Designing a minibinder against a Mucilaginibacter PqqD family protein

A tyrosine on a loop is the most distinctive residue of this site on the target, a PqqD family protein from Mucilaginibacter. Beside it, strands carry hydrophobic side chains, a lysine and an arginine. The starting binder had 89 residues and met this surface with its second and third helices.

Target sequence: MEPFLLNVGKRTYKVIPSVTNQTTFSVINYSSFYTIARLTEGYWEIVEHRFGDHSIPLQEIGRHIEEHCKLS

Starting binder: SIVARIRRILRRLRRIRREYTSRDFRDFLDRLIFILEDLLEAAESGSPKLPEEIRIAKEMPEVWIEEMPDPSPEERREQEAIRREVLAL

Backbone model:
Amino acid sequence: MEPFLLNVGKRTYKVIPSVTNQTTFSVINYSSFYTIARLTEGYWEIVEHRFGDHSIPLQEIGRHIEEHCKLS
Amino acid sequence: SIVARIRRILRRLRRIRREYTSRDFRDFLDRLIFILEDLLEAAESGSPKLPEEIRIAKEMPEVWIEEMPDPSPEERREQEAIRREVLAL
């Protein structure tokens, strides 16, 4: 799957799907770099925080990824 | 070798970082350095994550170049040169 952009709230995130793990996505904007994983439908957690000092709207980003990728 | 190319880019970024006082430009460099250090580790260890790290490294300069506020012309030229070098990996 190719990288894509999500607009969540007032921020745009670049989402880069993992090439080896279908549950894992890197979510990046100007100020932050997180890797998140889908544990089950509607439930996401952060598996890595490379930099950035704020939280992200994790579950909302996850919902947008599910919609974009048509995950079930 | 890809390891040698990554190390050359990192040396350049670190040198440039020491020379600039702009907070936003130094932040741009720090983000790239972080990603390239992870890429270097994957390349040196033969990690199965290497293709993913290459994909990340090639995707992110454009995003961070576009999102940096008010770059000077000199900063813009440096960013573009850096982007080209990373894309050649």
């Amino acid at each position: 799957m190719e990288p894509f952009l999500l607009n969540v709230g007032k921020r745009t995130y670049k989402v880069i799907p993992s090439v080896t793990n279908q549950t894992t996505f890197s979510v990046i904007n100007y100020s932050s770099f997180y890797t998140i994983a889908r544990l089950t439908e509607g439930y996401w957690e952060i598996v890595e925080h490379r930099f950035g000092d704020h939280s992200i709207p994790l579950q909302e980003i996850g919902r947008h990824i599910e919609e974009h990728c048509k995950l079930s | 070798s890809i390891v040698a190319r990554i190390r050359r880019i990192l040396r350049r970024l670190r040198r440039i970082r020491r020379e600039y006082t702009s907070r936003d430009f130094r932040d741009f460099l720090d983000r790239l350095i972080f990603i390239l250090e992870d890429l270097l580790e994957a390349a040196e260890s033969g990690s199965p994550k290497l293709p993913e790290e290459i994909r990340i490294a090639k995707e992110m300069p454009e995003v961070w170049i576009e999102e940096m506020p008010d770059p000077s012309p000199e900063e813009r030229r440096e960013q573009e040169a850096i982007r080209r070098e990373v894309l050649a990996l």

Nothing was measured in a lab, so every structure and outcome here was computed. Each mutant was made from the best design so far and compared with it, and all mutations were in the binder.

R31K was probably a neutral change, going by the prediction. On helix 2, the arginine had hydrogen bonded to the backbone of the target's Y30 and lain against its Y30 and F51. Lysine keeps the charge, but the mutant could not be placed reliably on the target, so whether it kept those contacts was unclear. The arginine stayed.

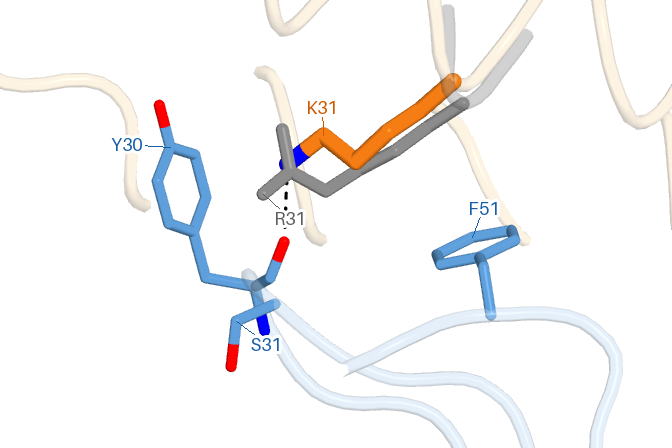
R31K near target Y30, S31 and F51, with the old side chain gray, the new one orange and target residues blue. In every panel, a dashed line is a polar contact in that particular model; some don't hold up in repeat predictions, and the text doesn't count them.

In the model, R31F with R55Q appeared to leave the binder worse at binding. On helix 3, R55 had hydrogen bonded to the backbone of the target's M1 and P17 and touched its I16 and V19. The pair removed two positive charges, and phenylalanine cannot make R31's side-chain hydrogen bond. With no dependable bound structure, neither mutation could be singled out.

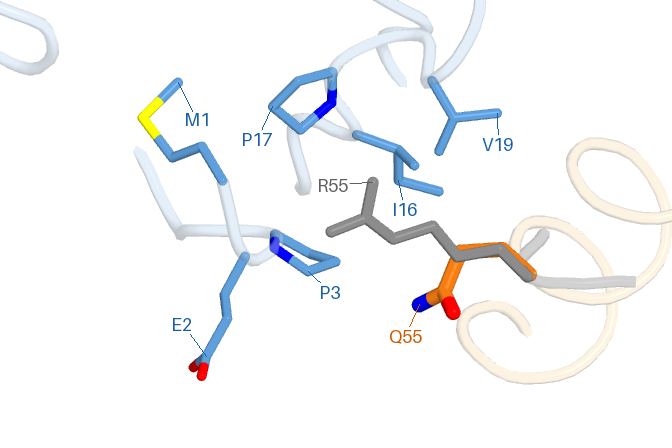
R55Q near target M1, P3, I16, P17 and V19.

In the computational screen, E59H with W64M was predicted to strengthen binding. Both sit on helix 3. The histidine kept the glutamate's contacts with the target's P3, K14 and I16, replacing the salt bridge to K14 with a hydrogen bond. The methionine still touched the target's Y30 but lost the tryptophan's contact with F51.

Elsewhere, binder I35 reached target F51, binder I56 reached target S26, and the backbone of binder D24 hydrogen bonded to target Y30, while R55 lost its bond to target M1. A slimmer residue at 64 may have let the helices settle differently, though the credit belongs to the pair. Both were carried forward.

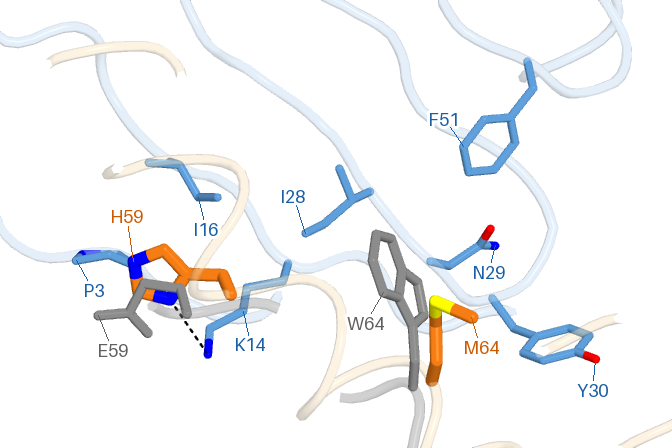
E59H and W64M near target P3, K14, I16, Y30 and F51.

F28Y with R55F weakened predicted affinity. Binder F28, on helix 2, had only grazed the target's Y30, while R55 had hydrogen bonded to the backbone of target P17, which a phenylalanine side chain cannot do. The mutant's placement was too uncertain to explain the loss, and it was dropped.

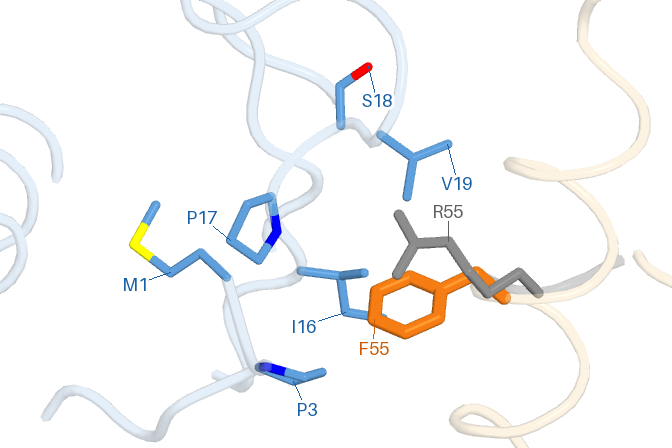
R55F near target M1, P3, I16, P17 and V19.

E52D was probably a far better binder, according to the model. The glutamate on helix 3 had hydrogen bonded to the target's S18 and the backbone of V19. Aspartate kept both bonds and added one to T20. Binder P51 also came against T20, and R55 regained the target's M1 backbone and formed a salt bridge with its E2, although a few contacts were lost, including the H59 bond to target K14.

Aspartate holds the same carboxylate one carbon closer to the helix, which plausibly suited the hydroxyls on this target loop. This became the best design so far.

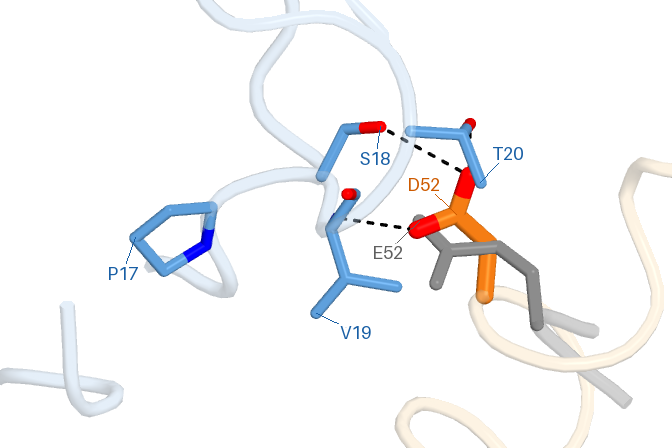
E52D near target S18, V19 and T20.

In the model, R55M with I56M appeared to make binding much worse. Of the arginine's many partners, M55 kept only target P3. On the same helix, I56 had rested on the target's F33, and M56 spread to I16, S26 and R50 as well. That wider reach did not rescue the pair, which may have suffered from the contacts lost at 55, a poorer fit at 56, or both.

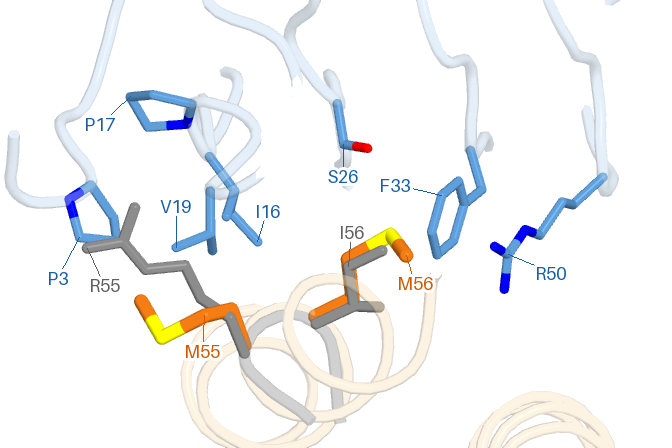
R55M and I56M near target P3, I16, S26, F33 and R50.

E53T was predicted to weaken binding sharply. The glutamate on helix 3 had formed a salt bridge with the target's R50, whereas the short, uncharged threonine found no lasting partner. Binder R55 also lost its bridge to target E2, and D52 lay less closely against target T20. This single mutation suggested that R50 needs an acid within reach.

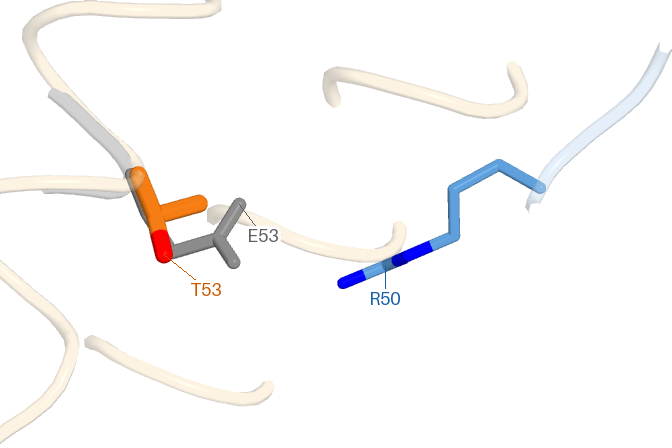
E53T near target R50.

D52M with E62D greatly reduced predicted affinity. Methionine touched the target's I16, P17 and S18 but gave up all of the aspartate's hydrogen bonds to the loop. Further along helix 3, E62 had formed a salt bridge with target K14, which the shorter aspartate did not hold. Either loss could have accounted for the drop.

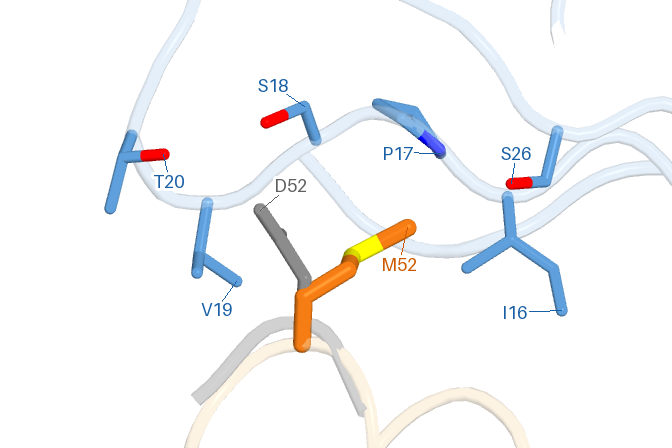
D52M near target I16, P17, S18, V19 and T20.

R55F on its own was probably a worse binder, as modelled. The ring kept contact with the target's P3, I16 and V19 but lost the arginine's backbone hydrogen bonds and its bridge to E2. Binder H59 also slipped off target I16. Apparently a flat, bulky ring did not fit well enough to pay for what it displaced.

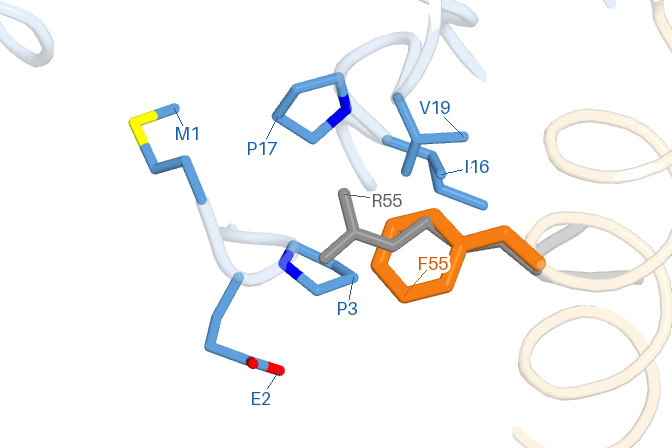
R55F near target E2, P3, I16, P17 and V19.

In the model, I35L with E67D appeared to bind less well. On helix 2, leucine touched the target's F33 as isoleucine had. On helix 3, aspartate still touched target Y30 but lost the glutamate's contact with N29 and its hydrogen bond to the Y30 backbone. The binder's D24 lost its bond to Y30 too. The contacts pointed toward the shorter residue at 67, though it was not tested alone.

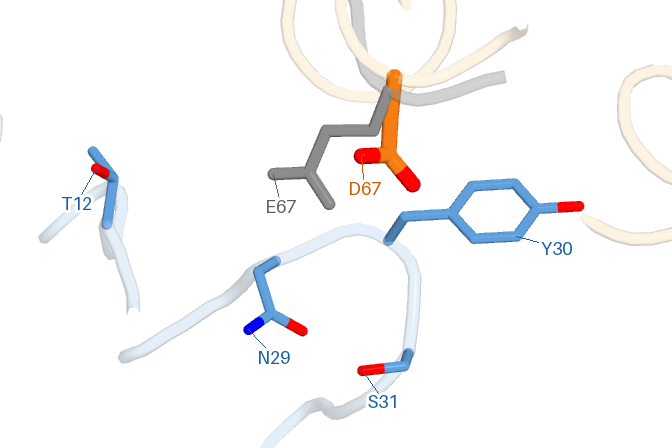
E67D near target N29, Y30 and S31.

The screen predicted that F34S with R55I would strengthen binding. On helix 2, F34 had leaned on the target's R50, and serine made no lasting contact. I55 gave up the arginine's polar bonds and its contact with target P3 but stayed against I16 and V19. Binder I35 regained target F51, while binder P51 and D52 lay less closely against T20.

The mostly lost contacts did not explain the gain. A compact, branched side chain may suit I16 and V19, or removing the ring at 34 may have eased the fit. Both mutations joined the best design so far.

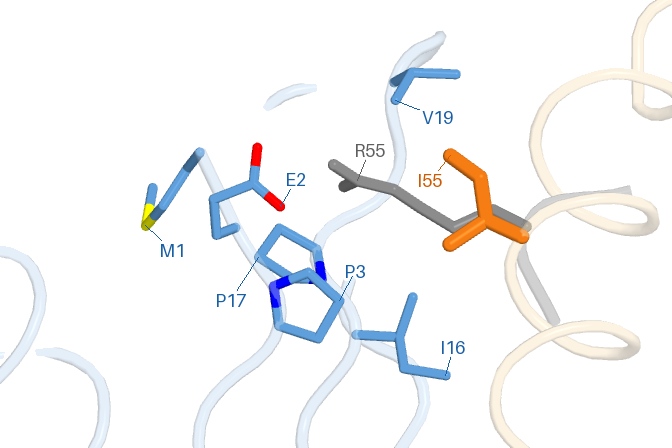
R55I near target E2, P3, I16 and V19.

T21S with I56V lowered predicted affinity. Binder position 21 lies in a loop and made no lasting target contact with either residue. Valine still touched the target's F33, and binder H59 even regained its hydrogen bond to target K14, so the contacts offered no clear reason.

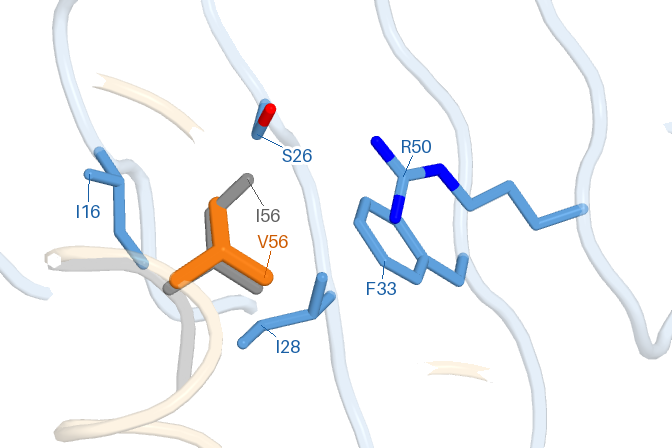
I56V near target I16, S26, I28 and F33.

A42L with I56V was probably a far worse binder, by the prediction. Neither residue at 42, on helix 2, held on to the target, and V56 touched target I16 as well as F33. However, three binder contacts vanished: D24 with target Y30, I35 with F33, and H59 with I16. The larger leucine may have disturbed how the binder's helices sat together.

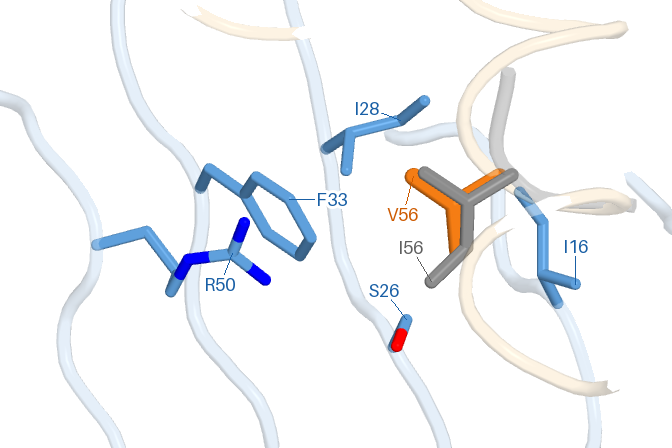
I56V near target I16, I28, F33 and R50.

In the model, M60V with M64Q appeared to leave binding much weaker. On helix 3, M60 had covered the target's I28 and F33, and M64 had lain against its Y30. Valine has less reach and glutamine is polar, so both could have thinned the hydrophobic contact, but the mutant gave no trustworthy complex to check this against.

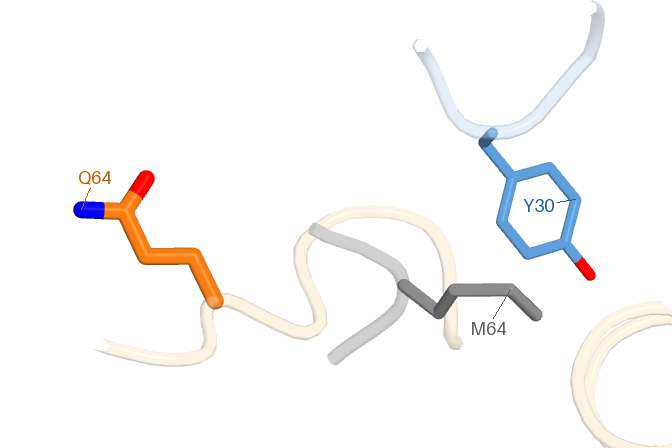
M64Q near target Y30, with the mutant laid onto the earlier design's pose.

I56V alone was predicted to weaken binding. Valine again kept the contact with target F33, and binder H59 again bonded to target K14. Being one carbon smaller, valine presumably filled the space less well. This could account for the loss seen alongside T21S, and it suggested that A42L had added a cost of its own.

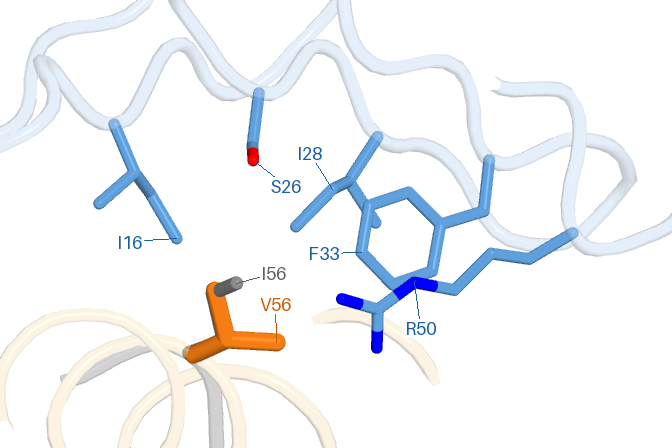
I56V near target I16, S26, F33 and R50.

I56V with M64Q cut predicted affinity heavily. The original residues had touched the target's F33 and Y30 respectively, and the mutant's position on the target was uncertain. Since valine alone cost less, glutamine probably did further harm, perhaps because the tyrosine ring prefers a nonpolar neighbor.

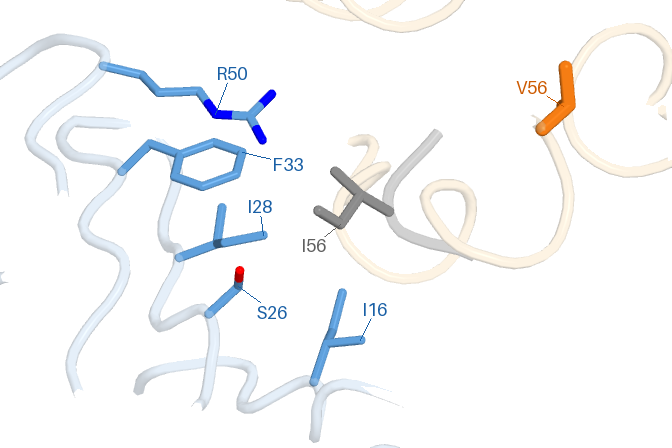
I56V near target I16, I28 and F33, with the mutant laid onto the earlier design's pose.

E53Q with E67P was probably a much worse binder, as computed. Glutamine has the glutamate's length without its charge, and it did not hold target R50, echoing E53T. Proline touched target Y30 but lost N29 and the backbone hydrogen bond, and it may have distorted helix 3. Binder D24, I35 and I55 each lost a contact too. The two mutations' shares could not be separated.

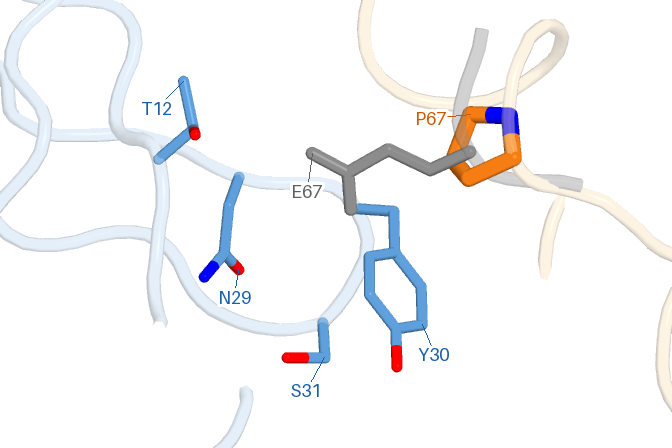
E67P near target N29, Y30 and S31.

The best design overall carried F34S, E52D, R55I, E59H and W64M. It was predicted to bind far better than the start, with a confidently modelled interface.

Final binder: SIVARIRRILRRLRRIRREYTSRDFRDFLDRLISILEDLLEAAESGSPKLPDEIIIAKHMPEVMIEEMPDPSPEERREQEAIRREVLAL

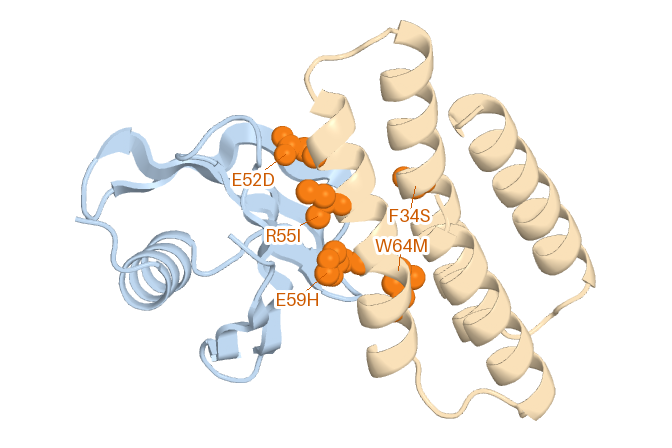
The whole final complex, with the target pale blue, the binder pale orange and side chains that differ from the start as orange spheres.

For this target, the predictions favored a hydrophobic core flanked by acids of the right length. The clearest polar preferences were aspartate at binder position 52, for the target's S18 to T20 loop, and glutamate at 53, for its R50, which binder D38 also bridged. Glutamates at 62 and 67 reached the target's K14 and Y30 backbone, though changes there were only tested in pairs.

In the core, the favored design set I35 and I56 against target F33, M60 against I28 and F33, and M64 against Y30, with R31 and I35 on target F51. Its I55 met target I16 and V19 and its H59 met P3 and I16, each having arrived with a second mutation. The predictions argued against removing the charge at 53, valine at 56 and phenylalanine at 55, and less directly against glutamine at 64, leucine at 42, and shortening the acids at 62 and 67.